Side-chain choices in a minibinder for bacterial arsenate reductase

The binder covers a largely acidic helix of bacterial arsenate reductase, along with the neighbouring loops and a hydrophobic patch where the helix meets the strands. All structures and effects on binding described here are computed, not measured.

Target sequence: MLHVIGIKNCDTIKKTRKWLTENEIEFEFIDLKKEPLTIDEIKELEYKVGLDVLVNKRGTTYRNLGLKDKNLSDQDMIQTLQENQSMIKRPVLVFDEAVLVGYDEEAFKNFVGLEDSTES

Starting binder, 93 residues: MARLTEEDRRELGRDPELAREFARFALRMRREGRLRDPGALLGLARLFMEERGIRVTWEMVRAFSRASQRARELPIEERARLSARMMLREALR

Predicted starting complex, target first:
């Protein structure tokens, strides 16, 4: 089952859910405000895509915590993400073992298998 | 404070061999000082499952992680056994 992870009222999440619905893709939404990710879950995402992809550096939380100047270790950054889930870049799509981060409709097509592939 | 559920207690009463094997492996790794970092137990579980040809999905990671967090005050062997049991149940869908 495809999962979409993010914050329910975020414009990017609304666009993602709309795109999936319009393409008749079944999915479950995980709202970080109701169901924050655990350290293990964040480490799984980091393992798959890396922290540079996963951390939202453009939001007010990143700036307010002064993270640019702190040079956090990877483990400390993972802890910070767990404590401040809005810093996790949106959307996060997960299907089985695969992870995709960020809004990109061409990447979505590849991720959910909408593009015809002649590989065999 | 996270607490074991009724389902957790029932699952601890079951004795699936693969979850026991993981639990013994986790205990050995703890004794060797190789489970110090947060999240290291999940990393060990992933390696353990993949070595046995079991694909680790997001749902399995969530099942493992949530069980592990609920059992965080148990001895490592029991925590690992419950966590792996819940992970394996998810693998069966």
């Amino acid at each position: 089952m495809l999962h979409v992870i993010g914050i329910k009222n975020c414009d990017t999440i609304k666009k993602t859910r709309k795109w999936l619905t319009e393409n008749e893709i079944e999915f479950e939404f995980i709202d970080l405000k109701k169901e924050p990710l655990t350290i293990d879950e964040i480490k799984e995402l980091e393992y798959k895509v890396g922290l540079d992809v996963l951390v939202n550096k453009r939001g007010t939380t990143y700036r307010n915590l002064g993270l640019k100047d702190k040079n956090l270790s990877d483990q400390d950054m993972i802890q910070t993400l767990q404590e401040n889930q809005s810093m996790i870049k949106r959307p996060v799509l997960v299907f089985d073992e695969a992870v995709l981060v960020g809004y990109d409709e061409e990447a979505f097509k590849n991720f959910v298998g909408l593009e015809d592939s002649t590989e065999s | 404070m996270a607490r074991l559920t009724e389902e957790d207690r029932r699952e601890l009463g079951r004795d699936p061999e693969l979850a026991r094997e993981f639990a013994r492996f986790a205990l050995r790794m703890r004794r060797e000082g190789r489970l110090r970092d947060p999240g290291a137990l999940l990393g060990l579980a992933r390696l353990f499952m993949e070595e046995r040809g079991i694909r680790v999905t997001w749902e399995m990671v969530r099942a493992f992680s949530r069980a592990s967090q609920r059992a965080r005050e148990l001895p490592i062997e029991e925590r690992a056994r419950l966590s792996a049991r819940m992970m394996l149940r998810e693998a069966l869908r």

At the start, the binder's helix 3 faces target D40, E44 and Y47. Its helix 4 runs past target T38 and E41, and the loop between these helices meets target D96 and E97. Each step mutates the current lead, the best design so far.

What does R55K + I76D do to the starting design?

Result: Predicted binding is improved, and both mutations are carried forward. In the binder's loop, R55 forms salt bridges with target D96 and E97, while lysine reaches only E97. Binder position 76, in helix 5, has no steady target contact before or after. The contacts do not explain the gain, and neither mutation can be credited alone.

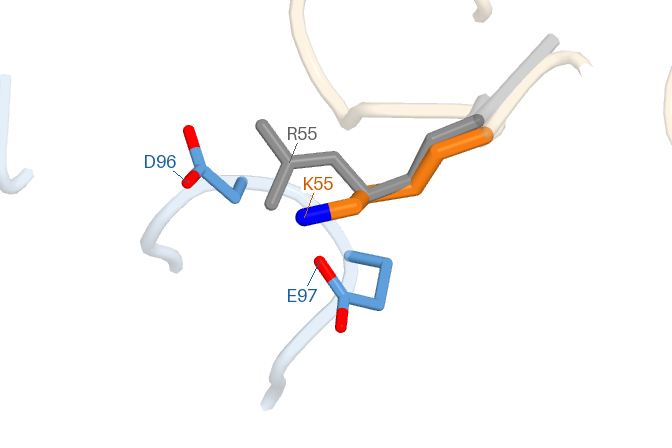
R55K beside target D96 and E97, with the old side chain gray, the new one orange and target residues blue. The close-ups each come from a single predicted structure, whose polar contacts are dashed; only those that persist from model to model count as bonds in the text.

What happens with R62K in helix 4?

Result: Predicted binding is greatly reduced. Binder R62 forms salt bridges with target E35 and E41, but the lysine variant cannot be placed reliably. Since the charge is the same, arginine's reach and broad hydrogen-bonding tip probably matter.

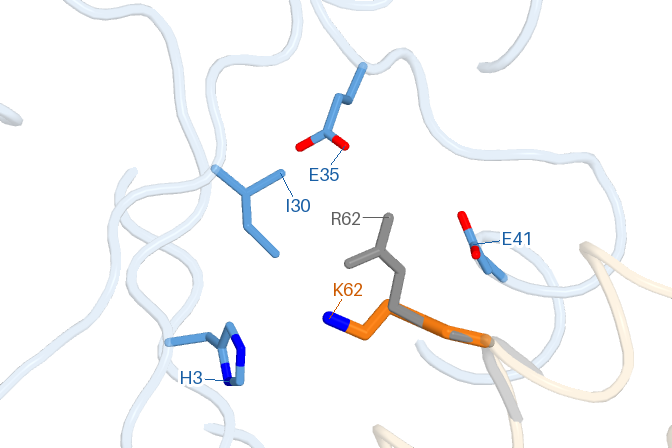
R62K laid onto the earlier pose, with target H3, I30, E35 and E41.

How does the loop mutation P38Y fare?

Result: It reduces predicted binding. Proline grazes target I39, K43 and Q75, while tyrosine only brushes target D40. The larger ring adds little packing, and binder S65 loses its hydrogen bond to that aspartate.

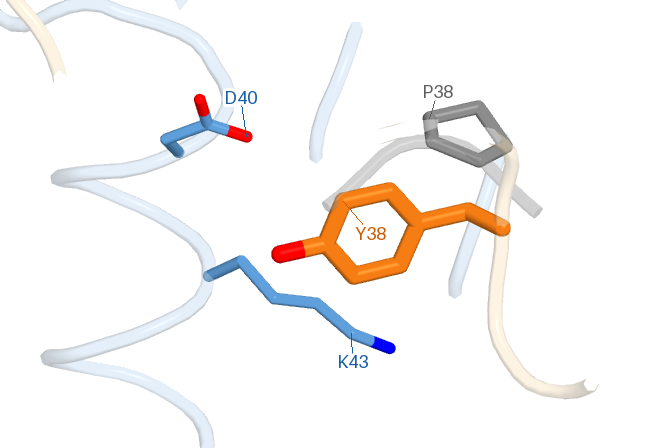
P38Y near target D40 and K43, with the old binder laid onto the new pose.

What about L42Y in helix 3?

Result: Predicted binding is greatly improved, making this the current lead. Leucine rests against target D40. Tyrosine keeps that contact and adds packing and a hydrogen bond with target E44, while binder E50 gains a hydrogen bond to target Y47. A ring tipped with a hydroxyl seems well suited to lying along these acidic side chains.

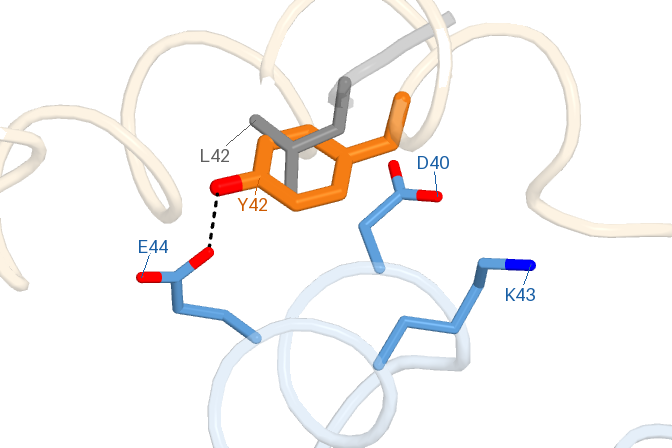
L42Y with target D40, K43 and E44.

What follows from T57Y, in the loop before helix 4?

Result: Predicted binding is sharply reduced. Threonine sits against target D96, and with tyrosine no dependable complex emerges. The extra bulk may be awkward here, though there are no new contacts to judge by.

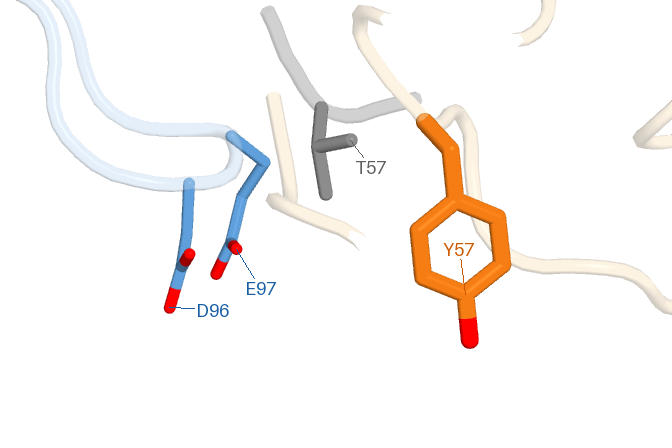
T57Y overlaid on the earlier pose, beside target D96 and E97.

How does Y42N compare with the current lead?

Result: It greatly reduces predicted binding. Asparagine still touches target D40 but loses both the packing and the hydrogen bond with target E44. Although it can donate hydrogen bonds, it is probably too short to span the two acids.

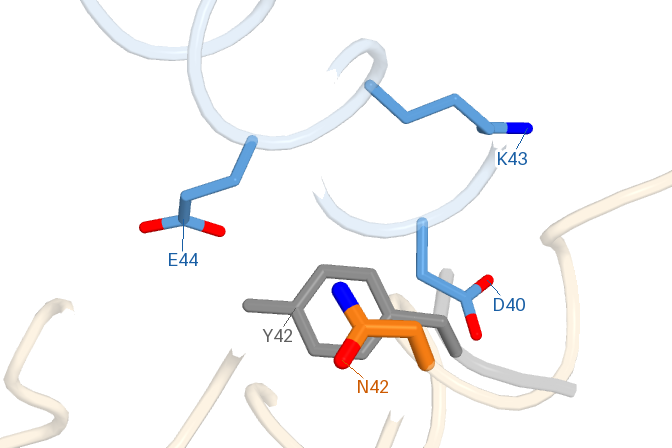
Y42N with target D40, K43 and E44.

What do the loop mutations G39Y + T57Y do together?

Result: Predicted binding is reduced. Binder Y39 lies against target I39 and makes a backbone hydrogen bond with K43, both of which glycine only skims. Binder Y57 touches target E97 as well as D96, so tyrosine can fit there in this setting. However, backbone hydrogen bonds to target Q75 and K48 disappear, which may outweigh the additions.

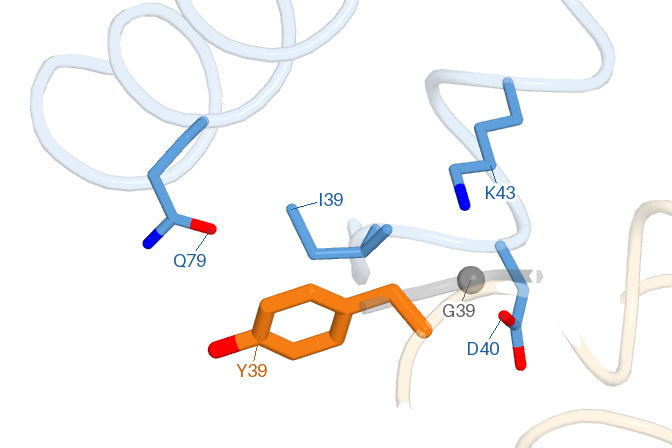
G39Y among target I39, D40, K43 and Q79.

What is the effect of V61I + F64Y in helix 4?

Result: The pair reduces predicted binding. Isoleucine meets the same target residues as valine, D40, E41 and E44, and tyrosine leans more fully on target D40 than phenylalanine does. Binder S65 loses its packing and hydrogen bond with that aspartate, perhaps displaced by its larger neighbours.

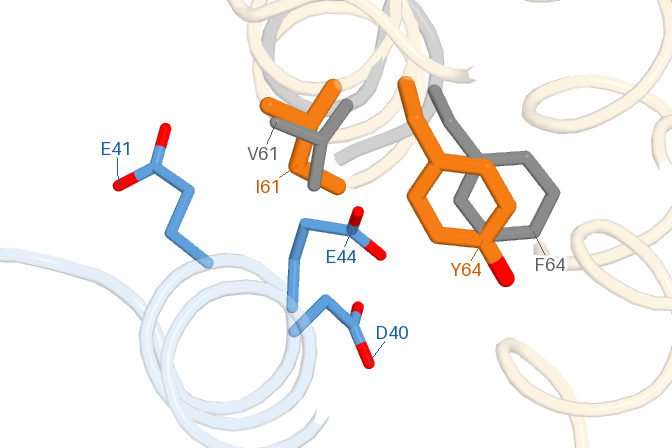
V61I + F64Y with target D40, E41 and E44.

How does G39Q fare?

Result: Predicted binding is reduced. Glycine's light contacts with target I39, D40 and K43 give way to a glutamine with no steady partner. As in the variant carrying G39Y, binder P38 loses its backbone hydrogen bond to target Q75, suggesting that glycine helps this loop take its shape.

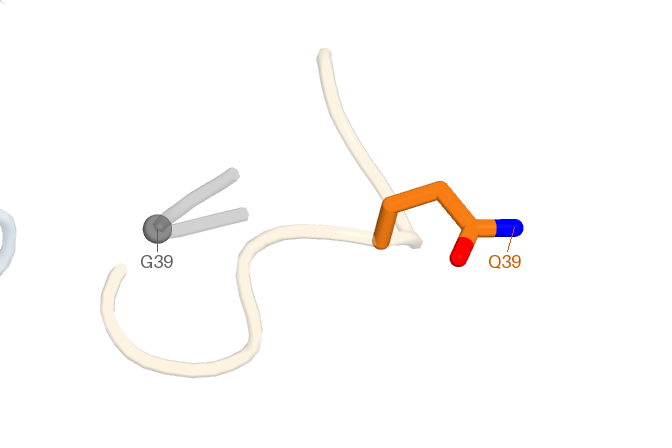
G39Q, with the old binder laid onto the new pose and no target residue near enough to draw.

What does Y42R do opposite the acidic helix?

Result: Predicted binding is greatly reduced. The variant has no trustworthy placement, so it is unclear what replaces tyrosine's contacts with target D40 and E44. Opposite charge alone appears to be a poor substitute for the ring and hydroxyl.

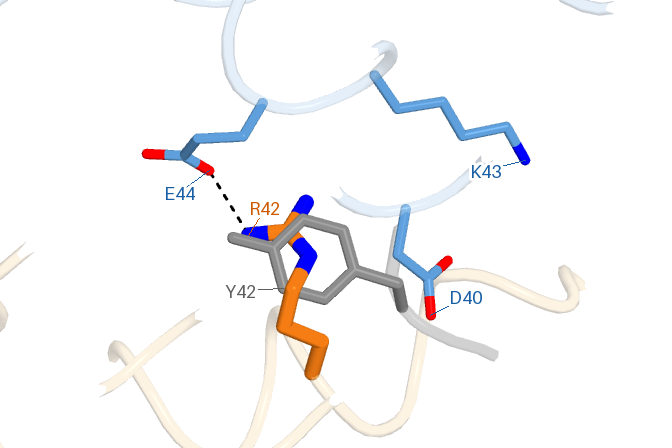
Y42R with target D40, K43 and E44.

What comes of D37Q + S65Y?

Result: Together they strongly reduce predicted binding, leaving the binder's position uncertain. In the current lead, binder loop residue D37 touches target Q75, and S65 in helix 4 hydrogen-bonds to target T38 and D40. Tyrosine may not fit where serine does, but this step cannot separate the two mutations.

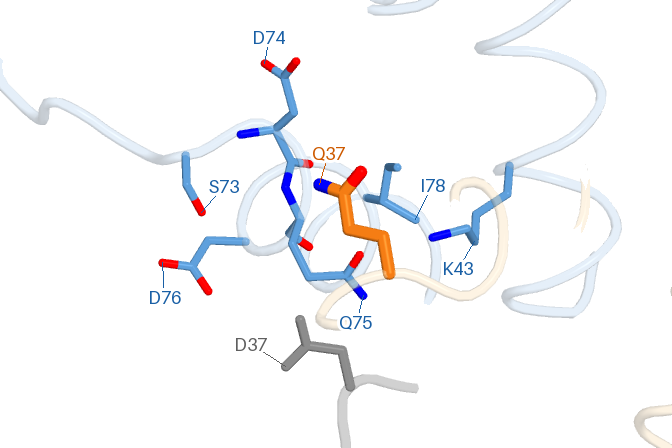
D37Q laid onto the earlier pose, near target residues including K43, D74 and Q75.

How does P38F perform?

Result: Predicted binding is greatly reduced. Proline now rests on target I39, with a backbone hydrogen bond to target Q75, whereas phenylalanine holds no lasting contact. Both aromatic replacements fare poorly, so proline's constraint on the loop may be what counts.

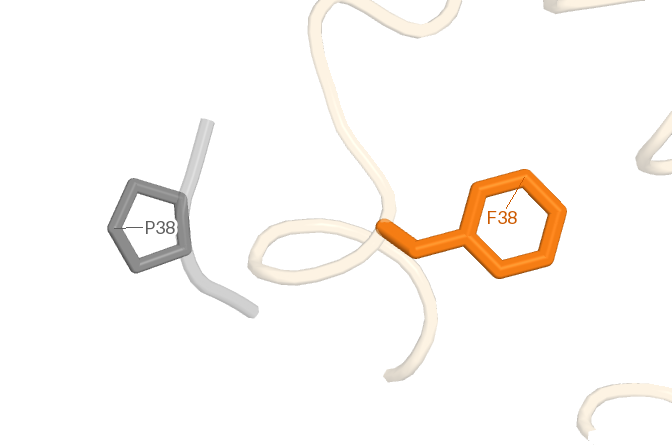
P38F, with the old binder overlaid on the new pose and no target residue within drawing range.

What happens with A40D in the same binder loop?

Result: Predicted binding is improved, and the mutation joins the current lead. Alanine has no steady partner, but the binder's new D40 forms a salt bridge with target K43, which binder Y42 now also touches. Pairing with this positive charge on the acidic helix plausibly outweighs the loss of contacts with target Q75.

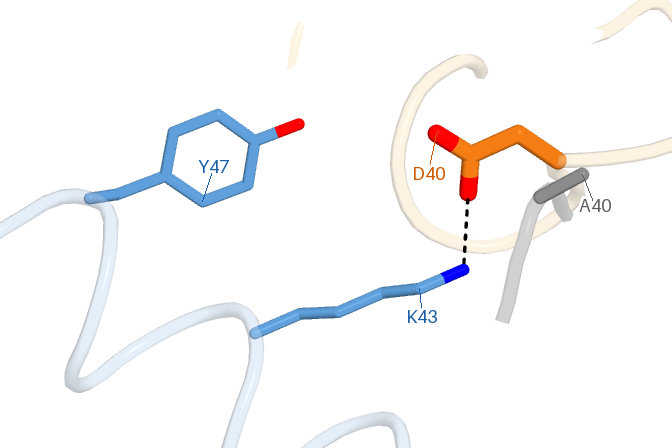
Binder mutation A40D with target K43 and Y47.

What does E59Q do in helix 4?

Result: Predicted binding is essentially unchanged, so the current lead keeps E59. Glutamate only grazes target H3, and glutamine grazes H3 and D96. Charge seems to matter little at so marginal a contact.

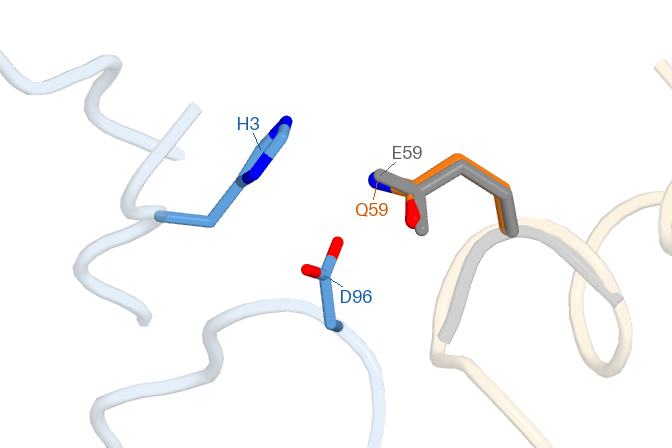
E59Q with target H3 and D96.

And W58M + F64K, also in helix 4?

Result: Predicted binding is greatly reduced, with no reliable bound arrangement. Binder W58 nestles against target I5, L37, E41, L45 and V94, and binder F64 lies on target D40. Methionine probably cannot cover that mostly hydrophobic patch as tryptophan does, though the lysine may share responsibility.

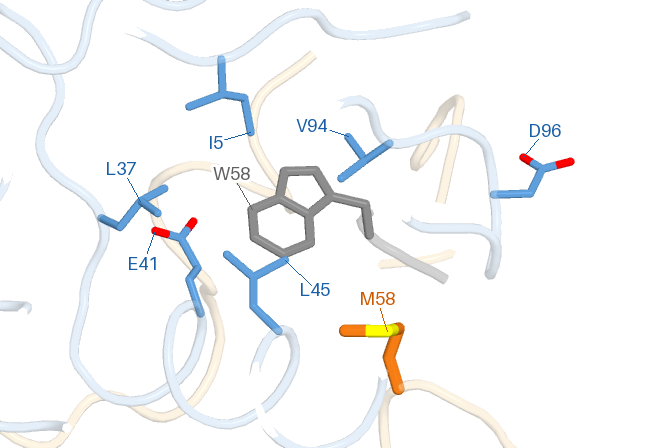
W58M laid onto the earlier pose, among target I5, L37, E41, L45, V94 and D96.

What does returning to leucine with Y42L do?

Result: It reduces predicted binding. Tyrosine by now touches target D40, K43, E44 and Y47, while leucine reaches only the first. The hydrogen bond to target E44 goes, as does the salt bridge from binder D40 to target K43, suggesting that the ring also supports that pair.

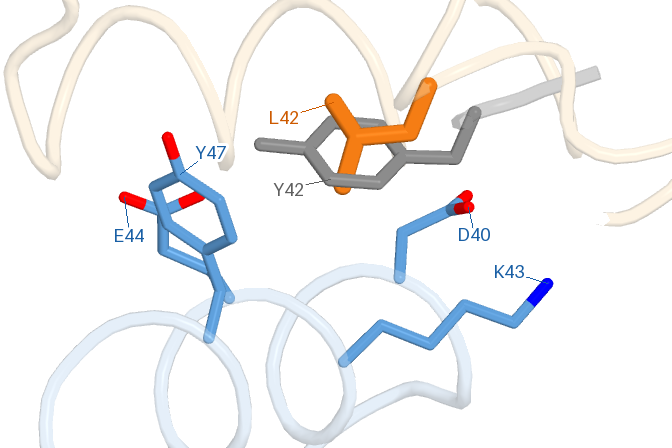
Y42L with target D40, K43, E44 and Y47.

What does returning to arginine with K55R do?

Result: Predicted binding is about unchanged, and K55 stays. Both side chains lie against target E97. Arginine adds a salt bridge there without a clear benefit, perhaps because water competes for these charges.

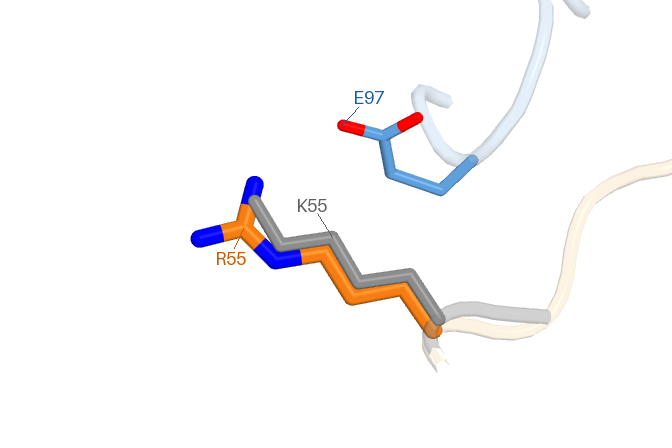
K55R beside target E97.

The best design of the series carries A40D + L42Y + R55K + I76D. Its predicted binding is greatly improved over the start, and its interface is modelled with confidence.

Final binder: MARLTEEDRRELGRDPELAREFARFALRMRREGRLRDPGDLYGLARLFMEERGIKVTWEMVRAFSRASQRARELPDEERARLSARMMLREALR

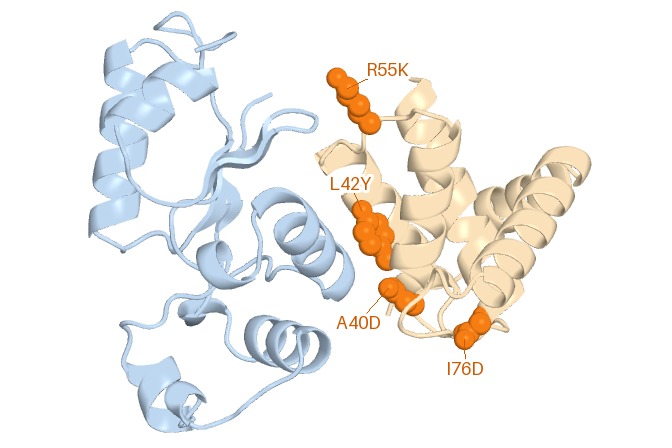
The final complex, with the target pale blue, the binder pale orange and side chains that differ from the start as orange spheres.

What does this target want from a binder?

The predictions favor tyrosine at binder position 42, lying along the target helix and hydrogen-bonding to its E44, with aspartate at binder position 40 to meet target K43. In helix 4, they favor arginine at 62 near target E35. They also support keeping binder W58 on the hydrophobic patch and a small hydrogen-bonding S65, though both are tested only in paired mutations. Binder position 55 accepts lysine or arginine, and 59 accepts glutamate or glutamine.

On the binder, the predictions argue against leucine, asparagine or arginine at 42, lysine at 62, aromatic rings at 38 and 57, replacing G39 with glutamine or tyrosine, and enlarging 61 and 64 together. On this acidic surface, they favor side chains whose shape and reach match a particular partner over added bulk or positive charge alone.